Designing a nanobody against a bacterial imine deaminase

The target was a bacterial reactive intermediate/imine deaminase: MSFKKNIISTDKAPSAVGTYSQGVEFNGVFYFSGQIGIDPADGILKEGFVPQLDQIMKNIDGLLESQDLTRENIIKTTIFVTDLANFGEVNAAYEKYFTAPYPARSCVQAAALPKDAVVEIEVIAAKN

The starting nanobody, numbered sequentially along its chain, was: QVQLVESGGGSVQAGGSLRLSCAASGRTDDLELMAWFRQAPGKERENVAVINIVVDRIYYAESVKGRFTISRDNAKNTVYLQMNSLKPEDTAVYYCAADLKYYYSPRGSGGSLYWGQGTQVTVSS

Co-folded model of the target and the binder:
Amino acid sequence: MSFKKNIISTDKAPSAVGTYSQGVEFNGVFYFSGQIGIDPADGILKEGFVPQLDQIMKNIDGLLESQDLTRENIIKTTIFVTDLANFGEVNAAYEKYFTAPYPARSCVQAAALPKDAVVEIEVIAAKN
Amino acid sequence: QVQLVESGGGSVQAGGSLRLSCAASGRTDDLELMAWFRQAPGKERENVAVINIVVDRIYYAESVKGRFTISRDNAKNTVYLQMNSLKPEDTAVYYCAADLKYYYSPRGSGGSLYWGQGTQVTVSS
């Protein structure tokens, strides 16, 4: 029996360009690549923390939708910011995006993020 | 490490056409996007068209859809903007921009895009 993983690819989130996939599904668990605030339509990073964060939430929705998942399927998020002073904005966005029960969460400050992004969010989701 | 040189700007009457060129040099193997932006006097710079040269996807701003066409010559690392049915509202400095693949974008460059010097397009009534 060979190892099997399903590659996720959709135009509803920024294209993968390099040695990674937009997401991988294995045994009903969905591992999505970290999202920065790039608009999938034009491929351009939004300017500012809140605009990037809003775009990230749209990109996550696009990934979920491509797999017939909803926000309720999210079991873990990991948030990378370049400045933890913006943590209040993350909390505000999460209050709008999620309802109880909430996914597990980590938030850490990174020295840098790709393309000089100021926030990145990685999501793991699951389905029965 | 990417240099961009625009050419092809000029003056034209409304209804006319122009073709802009942007030649990329330097670290061109790592390019993901090439794009055209424009800035009219007193206005913010706006995205006009983008080509993702890795996955061959194209974006146009609504204001230019059906009139402008972005294309590329892979052998020469050159993108073109064919501008047809030009209007006075298209008068602007047009900038070529480029972005590297996600993995290679340098931190602290003052932005994620490389920019050309710009070329003036003037459309008279």
């Amino acid at each position: 029996m060979s190892f099997k993983k399903n590659i996720i690819s959709t135009d509803k989130a920024p294209s993968a360009v390099g040695t990674y996939s937009q997401g991988v599904e294995f045994n009903g668990v969905f591992y999505f690549s970290g999202q920065i605030g790039i608009d999938p339509a034009d491929g351009i990073l939004k300017e500012g923390f809140v605009p990037q964060l809003d775009q990230i939430m749209k990109n996550i929705d696009g990934l979920l939708e491509s797999q017939d998942l909803t926000r309720e399927n999210i079991i873990k998020t990991t948030i990378f910011v370049t400045d933890l002073a913006n943590f209040g904005e993350v909390n505000a966005a999460y209050e709008k995006y999620f309802t109880a029960p909430y996914p597990a969460r980590s938030c850490v400050q990174a020295a840098a993020l790709p393309k000089d992004a100021v926030v990145e969010i990685e999501v793991i989701a699951a389905k029965n | 490490q990417v240099q961009l040189v625009e050419s092809g700007g000029g003056s034209v009457q409304a209804g006319g056409s122009l073709r802009l060129s942007c030649a990329a040099s330097g670290r061109t193997d790592d390019l993901e996007l090439m794009a055209w932006f424009r800035q009219a006097p007193g206005k913010e710079r706006e995205n006009v068209a983008v080509i993702n040269i890795v996955v061959d996807r194209i974006y146009y701003a609504e204001s230019v859809k059906g009139r402008f066409t972005i294309s590329r010559d892979n052998a020469k690392n050159t993108v073109y903007l064919q501008m047809n049915s030009l209007k006075p509202e298209d008068t602007a400095v047009y900038y070529c921009a480029a972005d590297l693949k996600y993995y290679y974008s340098p931190r602290g460059s003052g932005g994620s895009l490389y920019w050309g010097q710009g070329t003036q397009v003037t459309v008279s009534s």

All structures here were computed, so every effect on binding is a prediction rather than a measurement.

The first design combined Y59L and G110S. The binder's Y59, in CDR2, had rested against the target's A41 and D42, while G110, in CDR3, grazed the target's D116. Carrying both mutations, the binder was predicted to bind far more weakly than the start, which remained the working design. No reliable bound structure emerged, so neither change could be singled out.

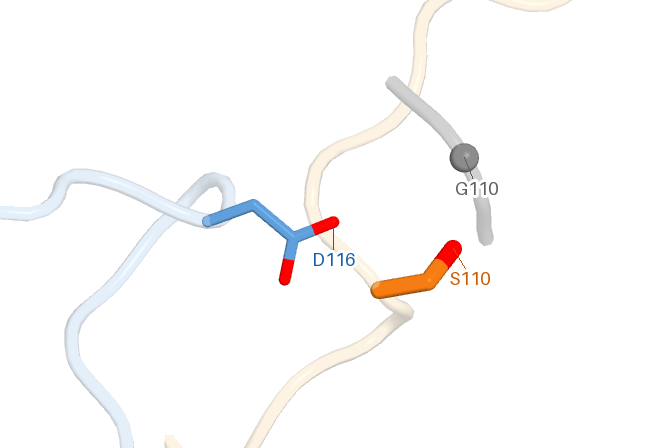
G110S near the target's D116, with the variant laid onto the earlier pose (old side chain gray, new one orange, target residues blue). Only one of the repeated predictions is pictured each time, with dashes for its possible hydrogen bonds; the text counts only contacts that most of the models share.

D99Y replaced a CDR3 aspartate that formed a salt bridge with the target's K115. Predicted binding went up, and this became the working design. The tyrosine lay against the target's I44 and K115 and hydrogen-bonded to its L45 backbone, while the binder's Y102 and Y103 gained contacts with the target's G18 and K115, respectively. A large ring covering hydrophobic surface, including the carbon stem of the lysine, probably offered more than the charge pair had.

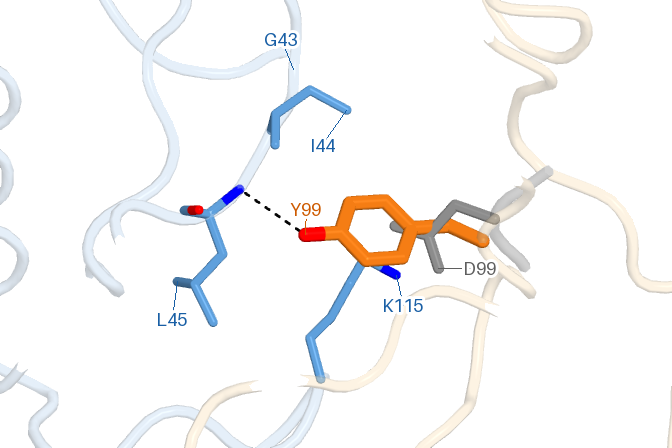
D99Y with the target's G43, I44, L45 and K115.

S109R lengthened a CDR3 residue that only brushed the target's D116 and V118. The mutation left predicted binding about as it was and was not kept. The arginine formed no salt bridge with D116, and the binder's S105 lost its hydrogen bond to that residue. A nearby opposite charge does not guarantee a pairing.

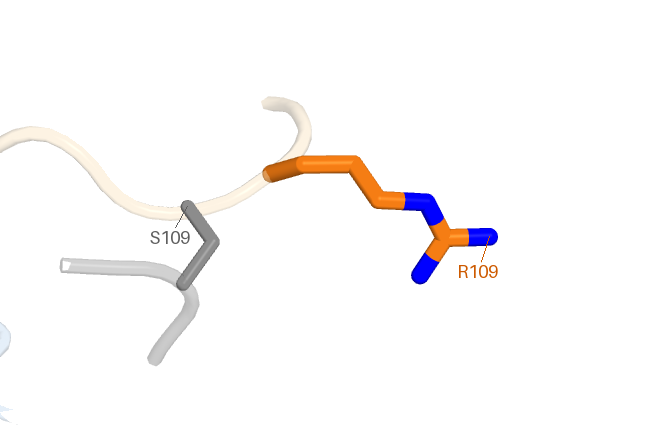
S109R, with the old binder laid onto the new pose and no target residue near enough to draw.

Y99K and Y103G removed two CDR3 rings. Y99 had contacted the target's I44, L45 and K115, and Y103 had lain against K115, sharing a backbone hydrogen bond with it. As a variant of the working design, this was a far weaker predicted binder and was dropped. K99 hydrogen-bonded to the target's G43 backbone but brought a positive charge close to K115, which G103 scarcely reached. Repulsion and lost packing were plausible causes.

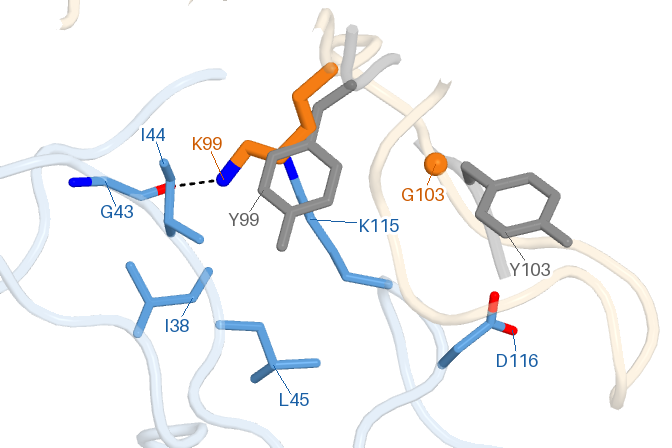
Y99K and Y103G with the target's G43, I44, L45 and K115.

Next came E32Y and Y59S. E32, in CDR1, had touched the target's V17 and formed a salt bridge with K115, and Y59 had covered the target's A41 and D42. With this pair, predicted binding was severely impaired, and the design was set aside. Modeling gave no dependable pose, though giving up a charge pair and a ring together could explain the loss.

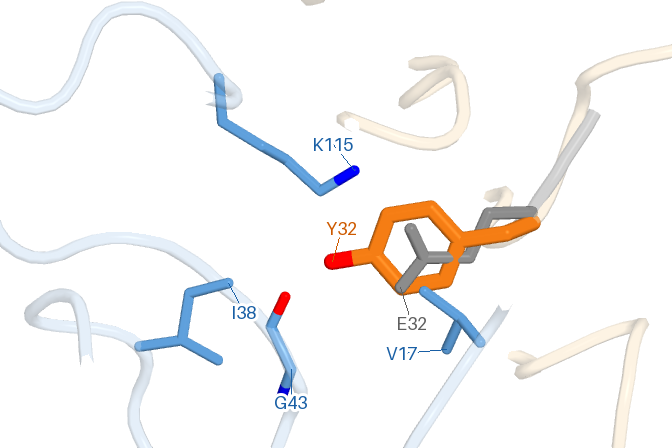
E32Y near the target's V17, G43 and K115, with the variant laid onto the earlier pose.

L100Q and K101Y altered neighbors in CDR3. L100 had made a backbone hydrogen bond to the target's K115, and K101 had lightly touched V17 and K115. Predicted binding fell far below that of the working design, which was retained. The variant had no trustworthy pose, and the old contacts did not explain so large a drop.

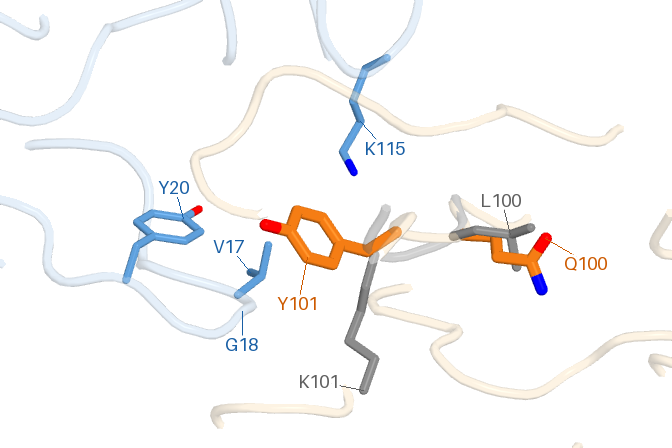
L100Q and K101Y near the target's V17, G18, Y20 and K115, with the variant laid onto the earlier pose.

L33Q, in CDR1, was paired with Y59H. L33 had sat against the target's G43 and I44, and Y59 against A41 and D42. Together the mutations greatly weakened predicted binding and were discarded. H59 kept the tyrosine's partners, but Q33 left I44 and hydrogen-bonded to the G43 backbone. The binder's N47 lost its hydrogen bond to the target's D42, and Y99 lost contacts too. A polar amide may have suited I44 poorly, although every replacement of Y59 so far had also accompanied a large loss.

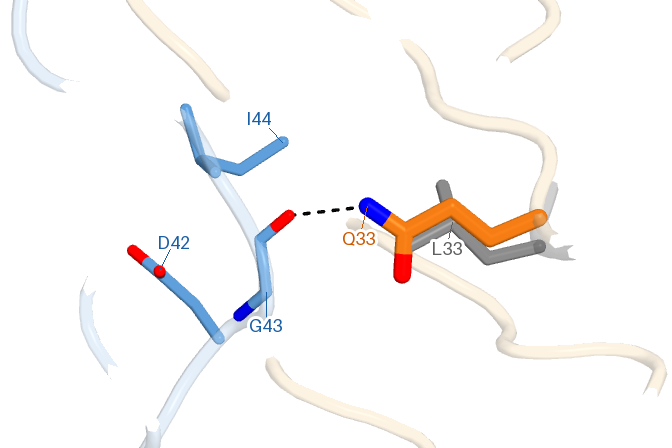
L33Q with the target's D42, G43 and I44.

R107S shortened a CDR3 residue whose backbone hydrogen-bonded with that of the target's A111. This variant was predicted to bind about as well as the working design and was not adopted. S107 made no lasting target contact, and the binder's S112 lost a hydrogen bond to the target's K115 backbone, suggesting that both links were dispensable.

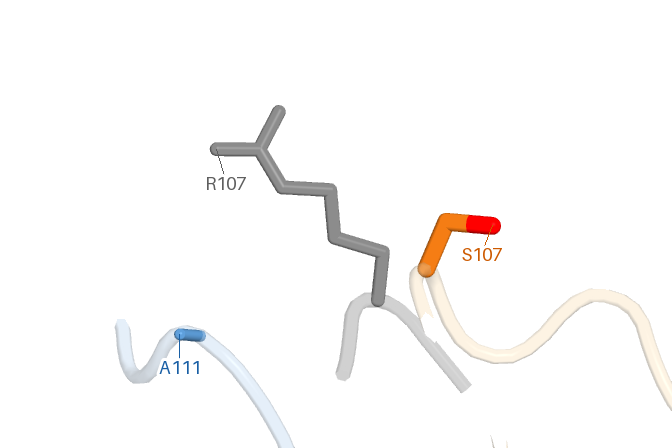
R107S with the target's A111.

E32Q removed the charge that paired with the target's K115, and Y104F removed the hydroxyl from a CDR3 ring lying on the target's A112 and P114. Carrying these, the binder was impaired in predicted binding, and neither was kept. Q32 still touched V17 but offered K115 only a hydrogen bond. F104 lost P114, and the binder's S105 and S112 lost hydrogen bonds. The missing salt bridge was a likely contributor, though it was not tested alone.

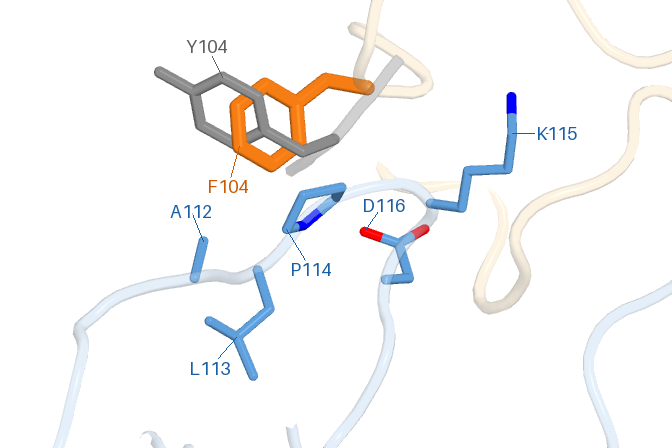
Y104F with the target's A112, L113, P114, K115 and D116.

L33I reshaped the leucine resting on the target's G43 and I44. Predicted binding went down, so leucine stayed. I33 reached only G43, and the binder's Y102 came away from the target's G18. Isoleucine is similarly hydrophobic but branches closer to the backbone, so shape probably mattered here.

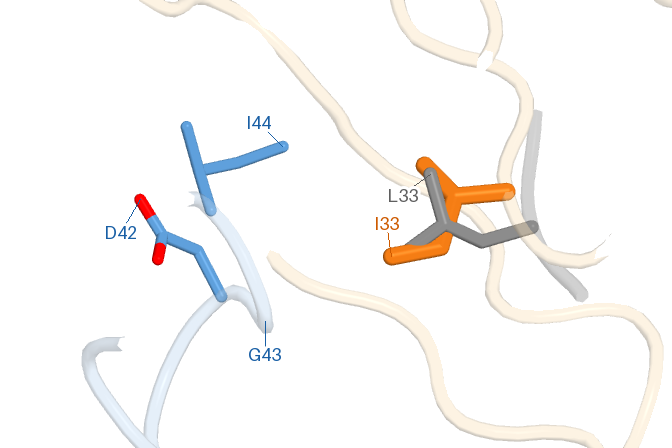
L33I with the target's D42, G43 and I44.

S109N and S112G changed two CDR3 serines. S109 had skimmed the target's D116 and V118, while S112 touched K115 and D116 and hydrogen-bonded to the K115 backbone. The pair left predicted binding essentially level and was not carried forward. Neither new residue held a steady contact, and the binder's L33 left the target's I44 while Y99 left L45 and K115. The contacts did not explain this tolerance, a caution against resting an argument on any one of them.

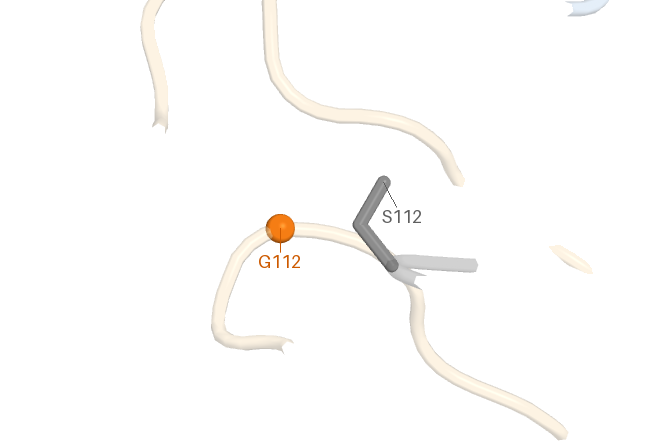
S112G, with the old binder laid onto the new pose and no target residue near enough to draw.

V50F and G110L both added bulk. V50, in CDR2, had pressed against the target's I44, and G110 shared a backbone hydrogen bond with the target's D116. The variant was a much weaker predicted binder than the working design and was abandoned. No convincing pose was found. Either side chain might have crowded the interface, and glycine may have allowed a backbone shape that leucine, like serine earlier, disfavored.

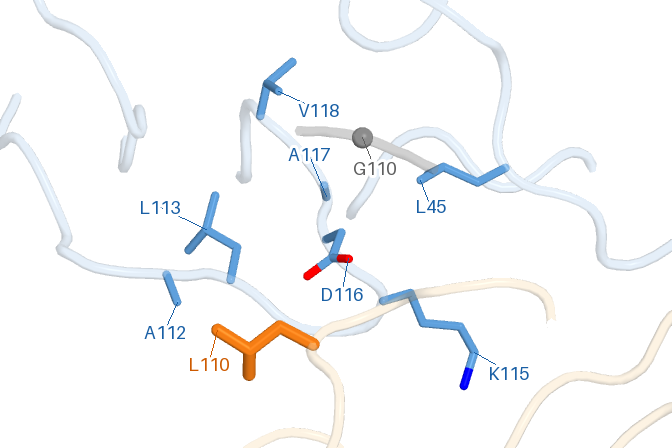
G110L near the target's L113, K115, D116 and V118, with the variant laid onto the earlier pose.

V55T and G111N introduced polar groups. V55, in CDR2, had leaned on the target's S15, and G111, in CDR3, lay at the edge of D116. With both, the binder was heavily impaired in predicted binding, and the working design stood. Neither new residue kept a steady contact, and the binder's L33 and Y99 lost the same contacts as with S109N and S112G. Since those losses had been tolerated, the missing valine packing or glycine flexibility seemed likelier causes.

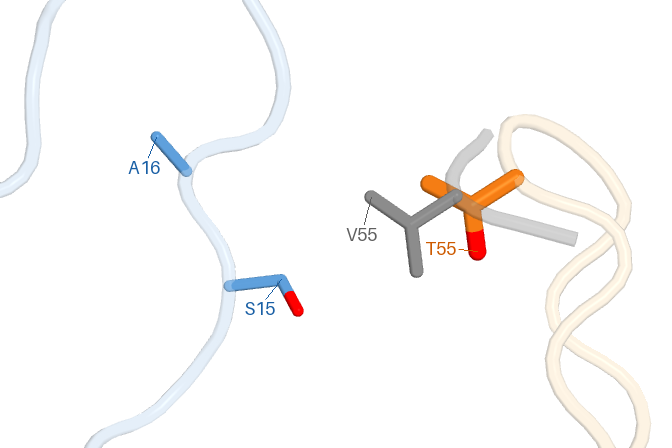
V55T with the target's S15 and A16.

S112Y put a ring in place of the serine touching the target's K115 and D116. Predicted binding stayed roughly flat, and the mutation was not kept. Y112 preserved the serine's contacts, but the pose shifted and the binder's Y99 and Y102 lost some of theirs. With glycine also tolerated, this position seemed indifferent to size.

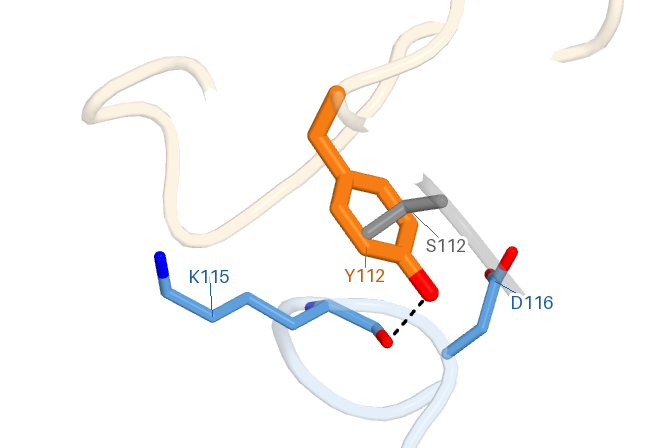
S112Y with the target's K115 and D116, the old binder laid onto the new pose.

N52R and S105I followed. N52, in CDR2, had hardly reached the target's V17, and S105, in CDR3, hydrogen-bonded to the target's D116. The mutations strengthened predicted binding and entered the working design. R52 lay against the target's D42 and hydrogen-bonded to its P40 backbone. I105 packed against D116, and the binder's S109 gained a hydrogen bond there, though R57, L100 and Y102 lost contacts. Arginine's long reach to an acidic loop may have helped, but its effect was not isolated.

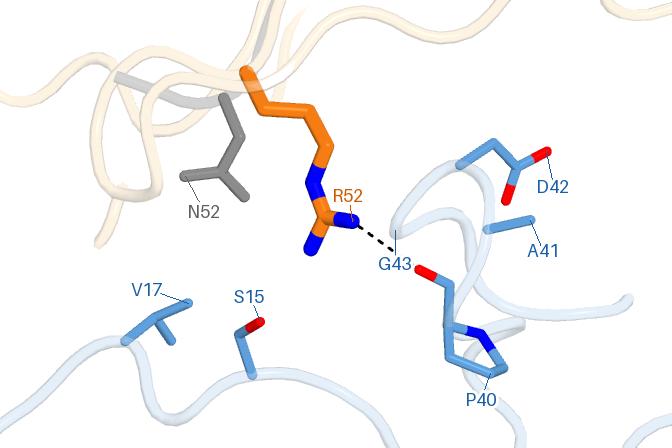
N52R with the target's V17, P40, A41 and D42.

Y103S and P106K changed CDR3 residues that by then only grazed the target, Y103 at P114 and K115, and P106 at D116. This variant was a stronger predicted binder and became the working design. S103 made no steady contact, and K106 remained marginal. Elsewhere, the binder's R52 added a hydrogen bond to the target's A41 backbone, and R107 and S112 gained backbone hydrogen bonds with the target's D116 and K115, respectively, while S109 lost its bond. The benefit was probably indirect, through a resettling of CDR3. It also suggested that the ring at 103 was dispensable, making Y99K the likelier problem when paired with Y103G.

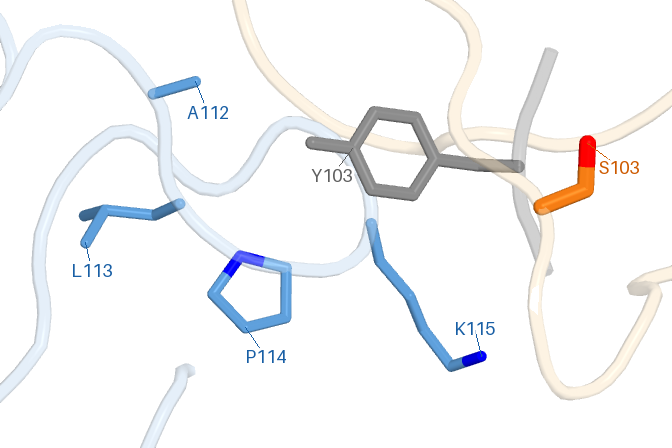
Y103S with the target's A112, L113, P114 and K115.

The best design overall carried N52R, D99Y, Y103S, S105I and P106K, and was predicted to bind far better than the start, in a confidently modeled pose: QVQLVESGGGSVQAGGSLRLSCAASGRTDDLELMAWFRQAPGKERENVAVIRIVVDRIYYAESVKGRFTISRDNAKNTVYLQMNSLKPEDTAVYYCAAYLKYSYIKRGSGGSLYWGQGTQVTVSS

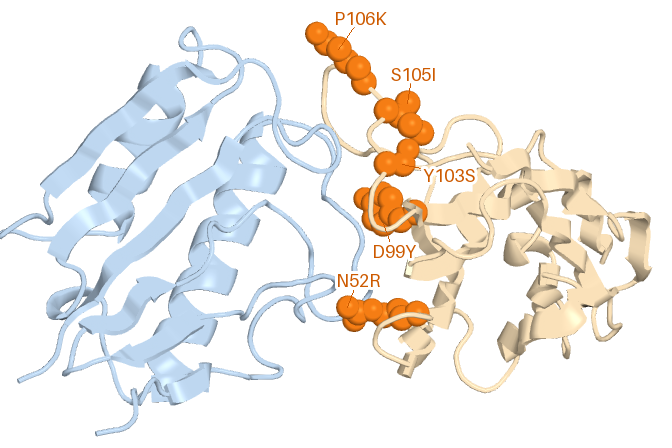
The final complex, with the target pale blue, the binder pale orange and side chains that differ from the start as orange spheres.

The predictions favored a binder that gripped the target's loops at P40 to L45 and at K115 and D116. The target's I44 suited hydrophobic partners, supplied by the binder's L33, V50, Y99 and L113. The best-supported choices were tyrosine over aspartate at 99 and leucine over isoleucine at 33, each tested alone. The target's P40 to D42 were met by the binder's Y59, the hydrogen-bonding N47 and the long R52. The binder's V54 and V55 packed on the target's V17 and S15, and R57 paired with the target's D11.

The target's K115 suited an acidic partner at binder position 32. Together with D116, it also made hydrogen bonds to the CDR3 backbone, including at the glycines 108, 110 and 111, while the binder's Y104 hydrogen-bonded to D116. Binder positions 107, 109 and 112 tolerated the substitutions tried. On evidence from paired mutations, the predictions argued against a positive charge at 99, a polar residue at 33 or 55, bulk at 50, and replacing E32, Y59, the L100 and K101 pair, G110 or G111.